User: The target is a DUF2218 domain-containing protein from Actinomycetes, and the binder is an antibody Fv, with each chain numbered sequentially from its first residue.
Target sequence: MTQQSFRQTANVTIDRPARYGKQLASHIGHKVTVDTVDNGWIAHIAGGLGSITPQASTLDLVAEGVDDASLERIKDVLERHLRKFAGELDIKVDWS
Starting VH and VL: VH: QVQLVQSGAEVKKPGSSVKVSCKASGYTFTFEFFHWVRQAPGQGLEWIGYIFPEAGKTEYNQKFKDKATITADESTNTAYMELSSLRSEDTAVYYCARLTFLYGYWGQGTLVTVSS VL: DIQMTQSPSTLSASVGDRVTITCSASSSVTYVHWYQQKPGKAPKLLIYTTSNLQSGVPARFSGSGSGTEFTLTISSLQPDDFATYYCHQLGRWPYTFGQGTKVEVK

Backbone model:
Amino acid sequence: MTQQSFRQTANVTIDRPARYGKQLASHIGHKVTVDTVDNGWIAHIAGGLGSITPQASTLDLVAEGVDDASLERIKDVLERHLRKFAGELDIKVDWS
Amino acid sequence: QVQLVQSGAEVKKPGSSVKVSCKASGYTFTFEFFHWVRQAPGQGLEWIGYIFPEAGKTEYNQKFKDKATITADESTNTAYMELSSLRSEDTAVYYCARLTFLYGYWGQGTLVTVSS
Amino acid sequence: DIQMTQSPSTLSASVGDRVTITCSASSSVTYVHWYQQKPGKAPKLLIYTTSNLQSGVPARFSGSGSGTEFTLTISSLQPDDFATYYCHQLGRWPYTFGQGTKVEVK
């Protein structure tokens, strides 16, 4: 039986990744603990972690759940809120 | 300090319904799972289902899908479970809980007794 | 559904005994958690993610295992340890508990 990983990554191409990353982290930080780290933020969501890391042309998201349901909730929270803030942009969030 | 405080014991007649509450304090539960677990007299623990309040997302054990309805009110940090069409077999202690991860918090339990 | 089967169902032991409880899953799971429950009380988390002791849990408790076979060990049973123990999986819903192991005074 293969052990299933509860970790996925999305590298979201977006204008001004640092601005949207900060906005996402700030909004989520009203509801949960968000740690500021050298190059981004780590949010404590659904019993797991959501990492938000701005790069030159992408906003890199990592979802790490404690199980499948946790992983799904973290991905959904990060994606929905990012889409809300990037409303006029047609961003693609592809998890792998 | 996270605490889960449940509503008091209930005595109900067969065919009626009951709604159990579970109020959380200590943290905002917006991005957390609330689980419900039952324990019939002298028996083990059975998982009923959960709610993730922020998304309104629920999942149920198939055994309880037609019996239990789980809801939440984010403004009061309260989860609810309603049991319908009560039968004597529904007599149990019902717990709300954060089951996984570092916290492992359980409510004190709510005894629901179904008796004519 | 992943069935969790504990062995033994009941165990008679004396203070100072080494106690081992096993939990077998019907298919592979990533982690199990172990709970202790005393009569009239809610379950209490002892061990999370198979082998990590919850804060405040004595070092005589330990957990191990992987795949389909997991164990809880009490190295030297104390009077406070007479209770019922449950293993629990959260890898795939419905989330399931073992049927419980009652550790009682010999």
Structures and outcomes here are both computed, the outcomes by scoring the binding interface of predicted models, and nothing has been measured. The first mutant carries one substitution in CDR-H1, VH E32N. How does it compare with the starting design?

Advisor: Predicted affinity falls by a large margin, so the starting design remains the current lead, the version each new mutant is built on and compared with. In the lead, VH E32 makes only light contact with A46 and G47 of the target. With N32, the model finds no placement it trusts, so no replacement contacts can be read. Asparagine is polar but lacks glutamate's negative charge, and losing that charge may matter. Still, such slight contacts do not explain so large a drop.

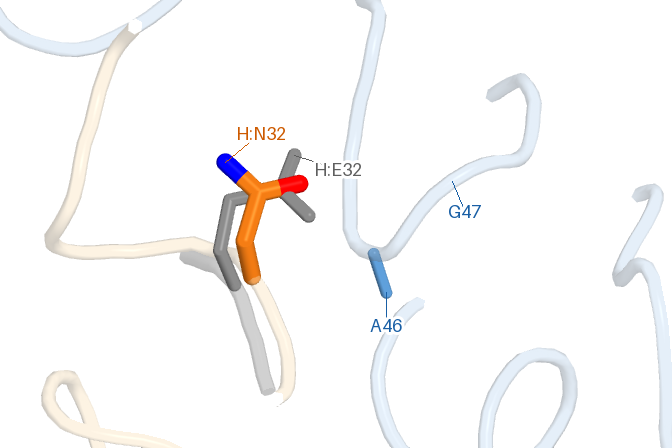
VH E32N beside target residues A46 and G47, with the old side chain in gray, the new one in orange and the target's residues in blue. Dashes in these pictures mark polar contacts in a single prediction; the text goes by what most predictions agree on, which may be fewer bonds.

User: What about VL W93L, in CDR-L3?

Advisor: This mutant is predicted to bind worse, and the lead stays unchanged. W93 has no steady contact with the target in the lead, and L93 comes with no reliable predicted placement. Leucine is greasy like tryptophan but smaller, and it has no aromatic ring; that loss may be what hurts. The contacts themselves leave the result unexplained.

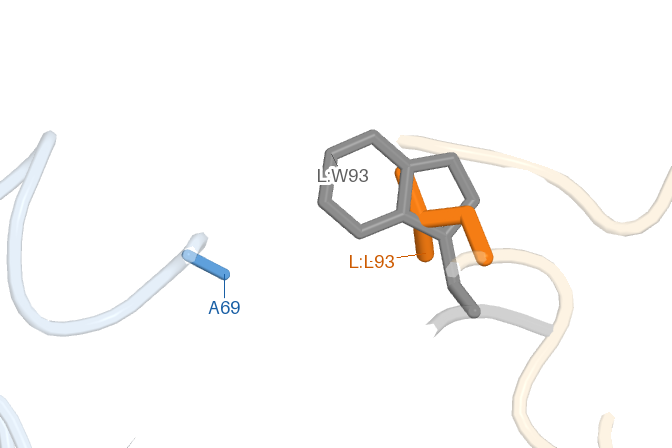
VL W93L, shown with target residue A69.

User: Now two substitutions together in CDR-H1: VH T28G + E32N. Does the pair behave differently from E32N alone?

Advisor: It still underperforms the current lead in silico, though by less than E32N alone did. T28 lightly touches K31 of the target, and E32 sits near A46 and G47. Neither G28 nor N32 has a dependable modelled position. Glycine has no side chain to offer K31, but the pair cannot show how much that contributes. What it does show is that T28G fails to make N32 acceptable.

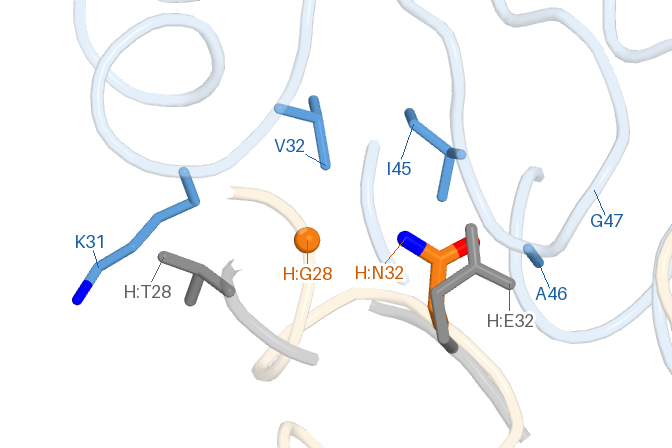
VH T28G + E32N, shown with target residues K31, V32, I45, A46 and G47.

User: The next mutant changes both chains: VH T30H in CDR-H1 + VL Y31L in CDR-L1. How does it fare?

Advisor: It is much less likely to bind, by the model, and is not carried forward. In the lead, VH T30 lies against K31 of the target, while VL Y31 brushes V66. Neither new side chain, H30 or L31, is placed with confidence. One plausible cost is that leucine lacks tyrosine's hydroxyl group and so cannot hydrogen bond through its side chain. The two changes arrive together, however, so the blame cannot be divided.

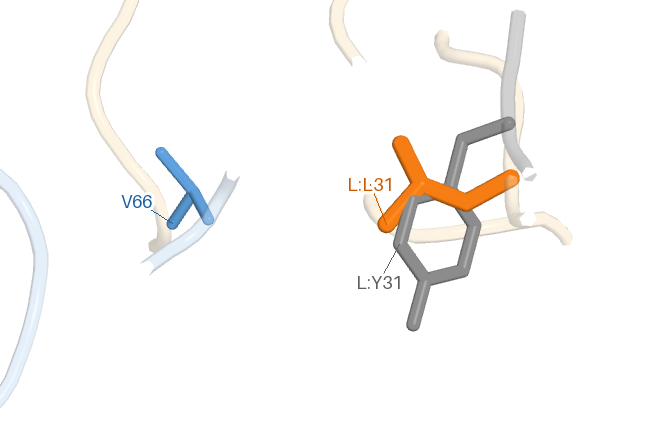
The VL Y31L part of the mutant, shown with target residue V66.

User: In CDR-H3, take VH L99F + F101L. One position gains an aromatic ring and the other loses one. What happens?

Advisor: This mutant outperforms the lead in silico and becomes the current lead, so F99 and L101 are carried forward. Before, L99 had no steady target contact and F101 packed against V66 alone. Now F99 lightly meets G47 and V66, while L101 packs against G48, E64, G65 and V66 and forms a backbone-to-backbone hydrogen bond with G47.

The whole pose shifts. VL T30 gains a hydrogen bond to the backbone of Q4, and VL Y95 packs against D67; VH F31 loses I45, and VH F52 loses V77. Leucine's smaller size may let the loop sit closer to this glycine-containing stretch, but the pair does not separate its two changes.

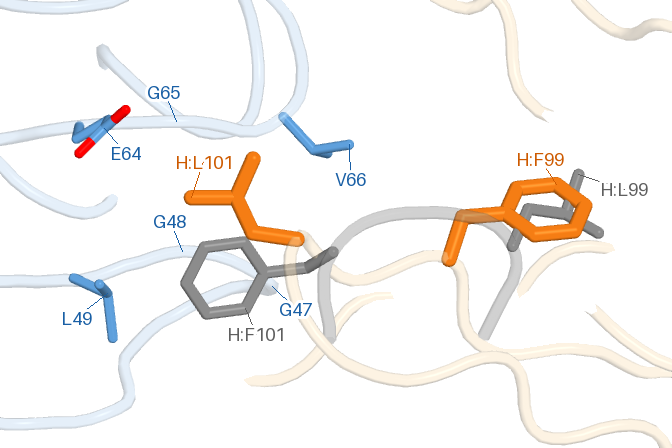
VH L99F + F101L, with the old binder laid onto the new pose, near target residues G47, G48, L49, E64, G65 and V66.

User: Building on that lead, VH T100S trims one methyl group in the same loop. Does it matter?

Advisor: Yes, predicted affinity rises, and S100 joins the current lead. T100 already packed against G47 of the target. S100 keeps that contact and adds a side-chain hydrogen bond to G47's backbone. Both residues carry a hydroxyl, so serine's smaller size is the likelier reason for the better fit. Elsewhere, VL Y31 gains a hydrogen bond to the backbone of V66.

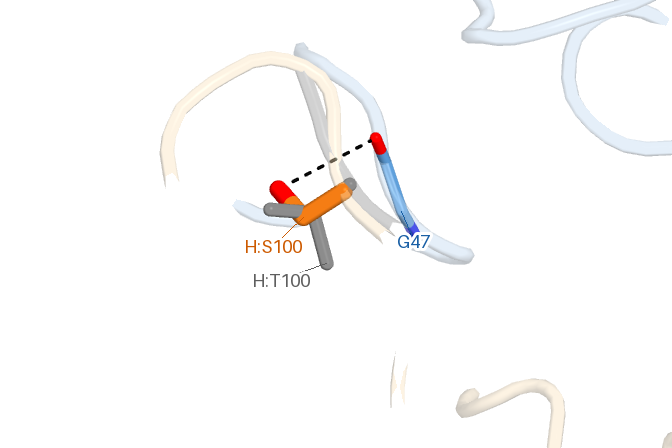
VH T100S, shown with target residue G47.

User: What if that position becomes large instead, in VH S100Y + VL L90N, the second change being in CDR-L3?

Advisor: The model predicts far worse binding, so S100 and L90 stay. Y100 does find partners, packing against V66 and D67 and hydrogen bonding to D67. But the serine's bond to G47 is gone, and VH L101 loses both its backbone bond to G47 and its packing on E64. N90 makes only faint contact with V66 and D67, where L90 had packed on V66, and VL Y95 no longer packs on D67. Tyrosine's bulk may push the loop out of place, although L90N could share the blame.

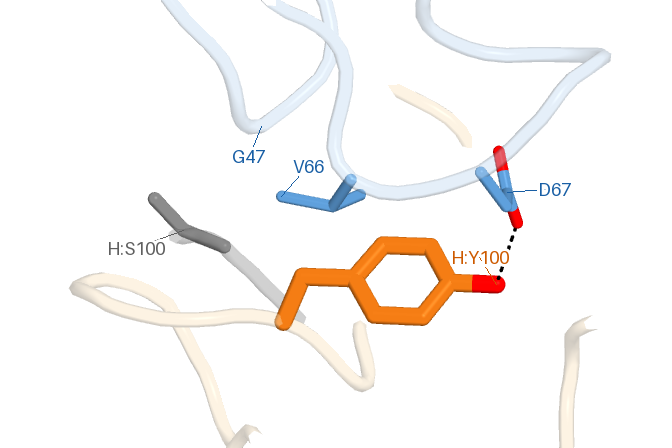
The VH S100Y part of the mutant, shown with target residues G47, V66 and D67.

User: Consider VH A55Q in CDR-H2 + VL L90I. The first offers a longer polar side chain, and the second keeps a greasy one. Better or worse?

Advisor: Worse, according to the prediction, and the lead holds. A55 packs against the target's R73; Q55 keeps that contact and adds a hydrogen bond to R73. I90 still packs against V66, as L90 did. The visible loss is at VL Y31, which gives up its hydrogen bond to V66's backbone and its packing there. That may outweigh the new bond, but the pair does not reveal which substitution disturbs Y31.

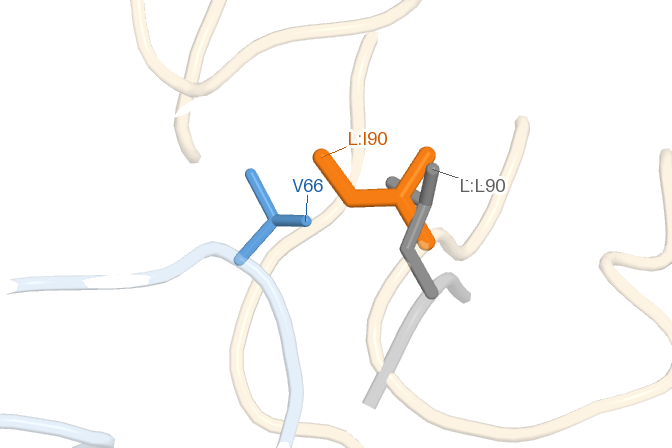
The VL L90I part of the mutant, shown with target residue V66.

User: VH F33M, in CDR-H1, swaps an aromatic side chain for a flexible greasy one. How does it do?

Advisor: The substitution is predicted to impair binding, so F33 is kept. F33 spans A46, A69, S70 and R73 of the target, whereas M33 reaches only A46. VL W93 picks up packing on D67, but VL Y31 loses its bond and packing at V66, and VL L90 loses its packing there too. Methionine has no aromatic ring, and that broad surface is probably what covers this patch.

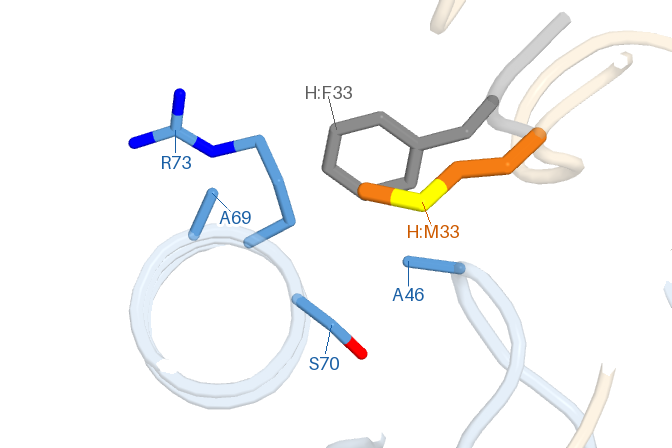
VH F33M, shown with target residues A46, A69, S70 and R73.

User: And VL T30K, in CDR-L1, which adds a positive charge?

Advisor: Predicted affinity is about the same, so the lead is not replaced. T30 and K30 both make only slight contact with Q3 and F6 of the target. VL Y31 changes partner, from the backbone of V66 to E64, keeping one hydrogen bond either way. That even trade fits the flat result.

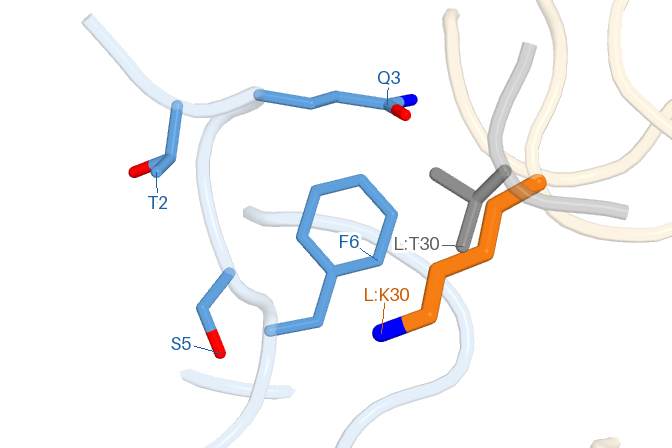
VL T30K, shown with target residues T2, Q3, S5 and F6.

User: Back to VH position 100, this time with leucine: VH S100L + VL G91A. What does the model say?

Advisor: It predicts much weaker binding, and the lead stands. L100 packs against G47 and V66 but cannot make serine's hydrogen bond. VH L101 again loses its backbone bond to G47 and its packing on E64, and VL L90 lets go of V66. G91 lightly touched F6, V66 and D67; A91 has no steady contact. VH E32 does gain packing on A46 and a bond to G47's backbone, without rescuing the mutant. A bulky, nonpolar side chain probably suits position 100 poorly, though G91A may add to the harm.

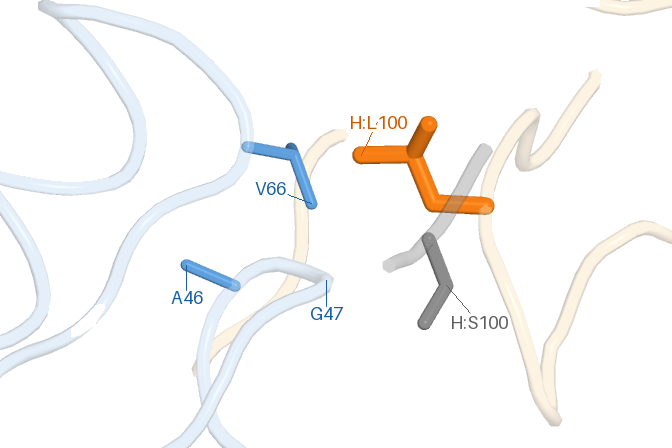
The VH S100L part of the mutant, shown with target residues A46, G47 and V66.

User: Next is VH F31G in CDR-H1 + VL L90R in CDR-L3. Can the interface absorb both?

Advisor: Not by this prediction: the mutant is far less likely to bind, and the lead is unchanged. F31 packs against K31, V32, V77 and H81 of the target, with a backbone-to-backbone hydrogen bond to A46, while L90 packs against V66. The model commits to no position for G31 or R90. Glycine removes the whole aromatic side chain, a likely cost, but arginine's charge beside V66 may cost something too.

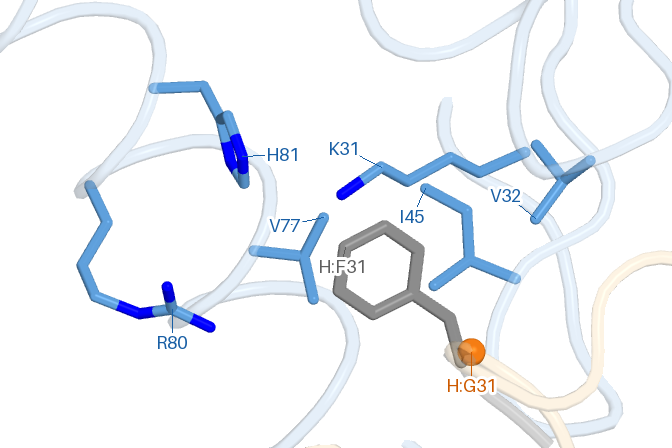
The VH F31G part of the mutant, laid onto the earlier design's pose, near target residues K31, V32, I45, V77, R80 and H81.

User: VH F33V + L101T shortens one side chain in CDR-H1 and another in CDR-H3. What is the effect?

Advisor: Predicted affinity falls steeply, and both original residues stay. F33 covers A46, A69, S70 and R73; L101 packs against G48, E64, G65 and V66 and holds G47 through its backbone. With V33 and T101, no credible pose emerges. Both replacements are smaller, so lost packing is a reasonable inference, with the share of each unknown.

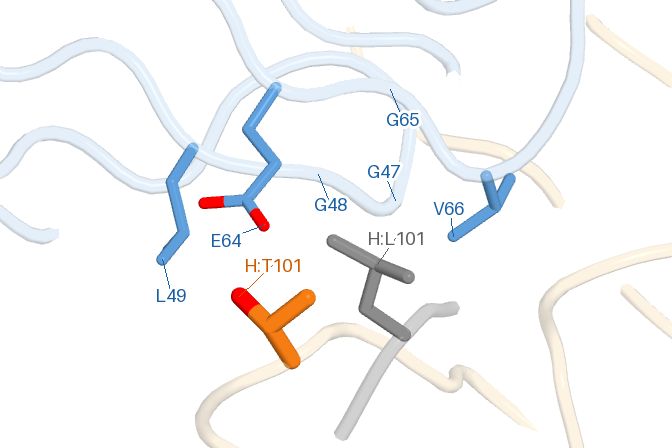
The VH L101T part of the mutant, shown with target residues G47, G48, L49, E64, G65 and V66.

User: VH F99L + S100G puts the starting leucine back at 99 and removes the side chain at 100. Does that undo the earlier gains?

Advisor: Not noticeably: the mutant is predicted to bind about as well as the lead, which is retained. L99 touches G47 as lightly as F99 did. G100 loses serine's hydrogen bond and keeps only slight contact with G47 and V66, and VL Y31 stops packing on V66. Perhaps a small residue at 100 matters more than that one bond, but F99L could be masking a cost.

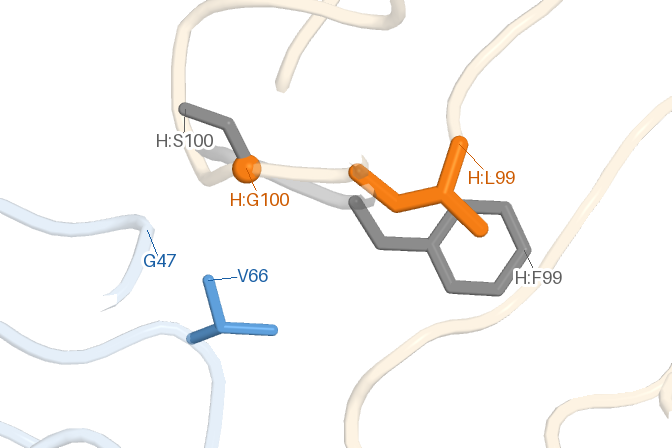
VH F99L + S100G, shown with target residues G47 and V66.

User: VL T30K returns, now paired with VH F52Y in CDR-H2. Is the result still flat?

Advisor: No, this pair is predicted to improve binding and becomes the current lead, carrying Y52 and K30 forward. F52 packed against A46 and R73; Y52 keeps only R73. K30 now packs properly against Q3 and F6, and VL Y31 again exchanges V66's backbone for E64. Since T30K alone changed nothing overall, the gain points to F52Y or to the two acting together. Tyrosine's added hydroxyl may suit the polar surroundings of R73, but the contacts do not show a clear cause.

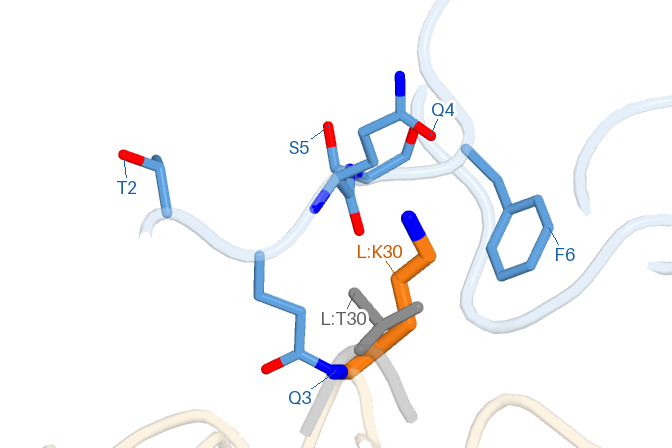
The VL T30K part of the mutant, shown with target residues T2, Q3, Q4, S5 and F6.

User: On that lead, try VH E32N + VL Y31F. The second change removes only a hydroxyl. Is it tolerated?

Advisor: The pair underperforms the lead in silico and is not adopted. E32 lightly touches H44, A46 and G47; N32 keeps only H44 and A46. Y31 hydrogen bonds to E64, but F31 has no steady target contact. The pose shifts, VL K30 loses F6, and VL L90 loses V66. Phenylalanine cannot replace the tyrosine's hydrogen bond, a likely part of the loss, alongside whatever E32N contributes.

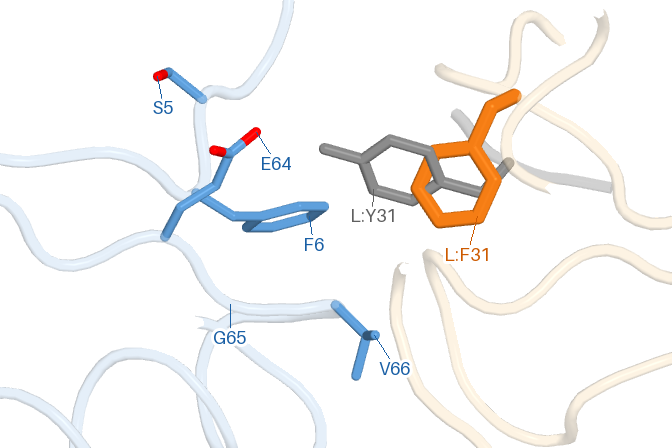
The VL Y31F part of the mutant, shown with target residues S5, F6, E64, G65 and V66.

User: Which design is best overall, and what does this target want from a binder?

Advisor: The best is the lead carrying VH F52Y + L99F + T100S + F101L and VL T30K, which is predicted to bind far better than the starting design.
Final VH and VL: VH: QVQLVQSGAEVKKPGSSVKVSCKASGYTFTFEFFHWVRQAPGQGLEWIGYIYPEAGKTEYNQKFKDKATITADESTNTAYMELSSLRSEDTAVYYCARFSLLYGYWGQGTLVTVSS VL: DIQMTQSPSTLSASVGDRVTITCSASSSVKYVHWYQQKPGKAPKLLIYTTSNLQSGVPARFSGSGSGTEFTLTISSLQPDDFATYYCHQLGRWPYTFGQGTKVEVK

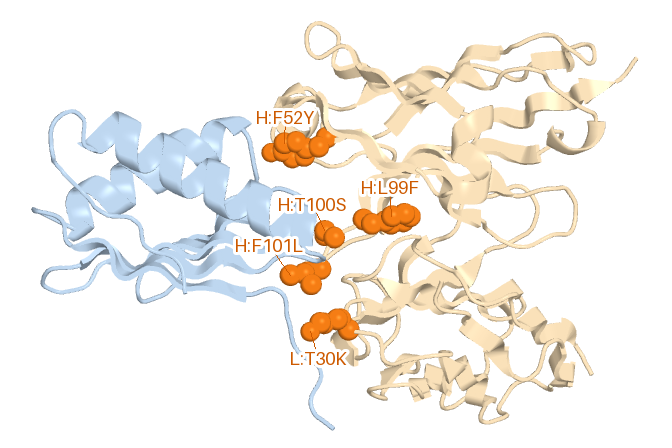
The whole final complex, with the target in pale blue, the binder in pale orange, and the side chains that differ from the start as orange spheres.

The predictions favor an aromatic residue at VH F33, over A46, A69, S70 and R73: methionine alone is worse, and valine fails in a pair. F31 also looks worth keeping as an aromatic, against K31, V32, V77 and H81, though glycine was tried only alongside another change.

In CDR-H3, they favor leucine at 101, against G48, E64, G65 and V66, and a small residue at 100, beside G47. Serine beats threonine there; tyrosine and leucine appear only in poor pairs, and glycine in a neutral one. At VH 52, tyrosine near R73 looks promising, but it was never tested alone.

VH E32 should stay: every mutant with asparagine there is predicted to be worse, even though its contacts are too light to say why. VH E54 forms a salt bridge with R80, so a negative charge makes sense there, although D76 lies close by and no substitution tests it.

On VL, keep L90 greasy for V66, since asparagine and arginine occur only in failing pairs and even isoleucine comes with a loss. Keep Y31 able to hydrogen bond to E64, and keep W93, which in the final model bonds to D67 and packs against D67 and A69. Y95 also bonds to D67 but is untested. K30 is acceptable beside Q3 and F6, without a clear benefit of its own.

Above all, the predictions advise against bulk at VH 100, against shrinking the CDR-H1 aromatics, and against trusting a new contact by itself: Y100 and Q55 both gain hydrogen bonds in mutants that are predicted to bind worse.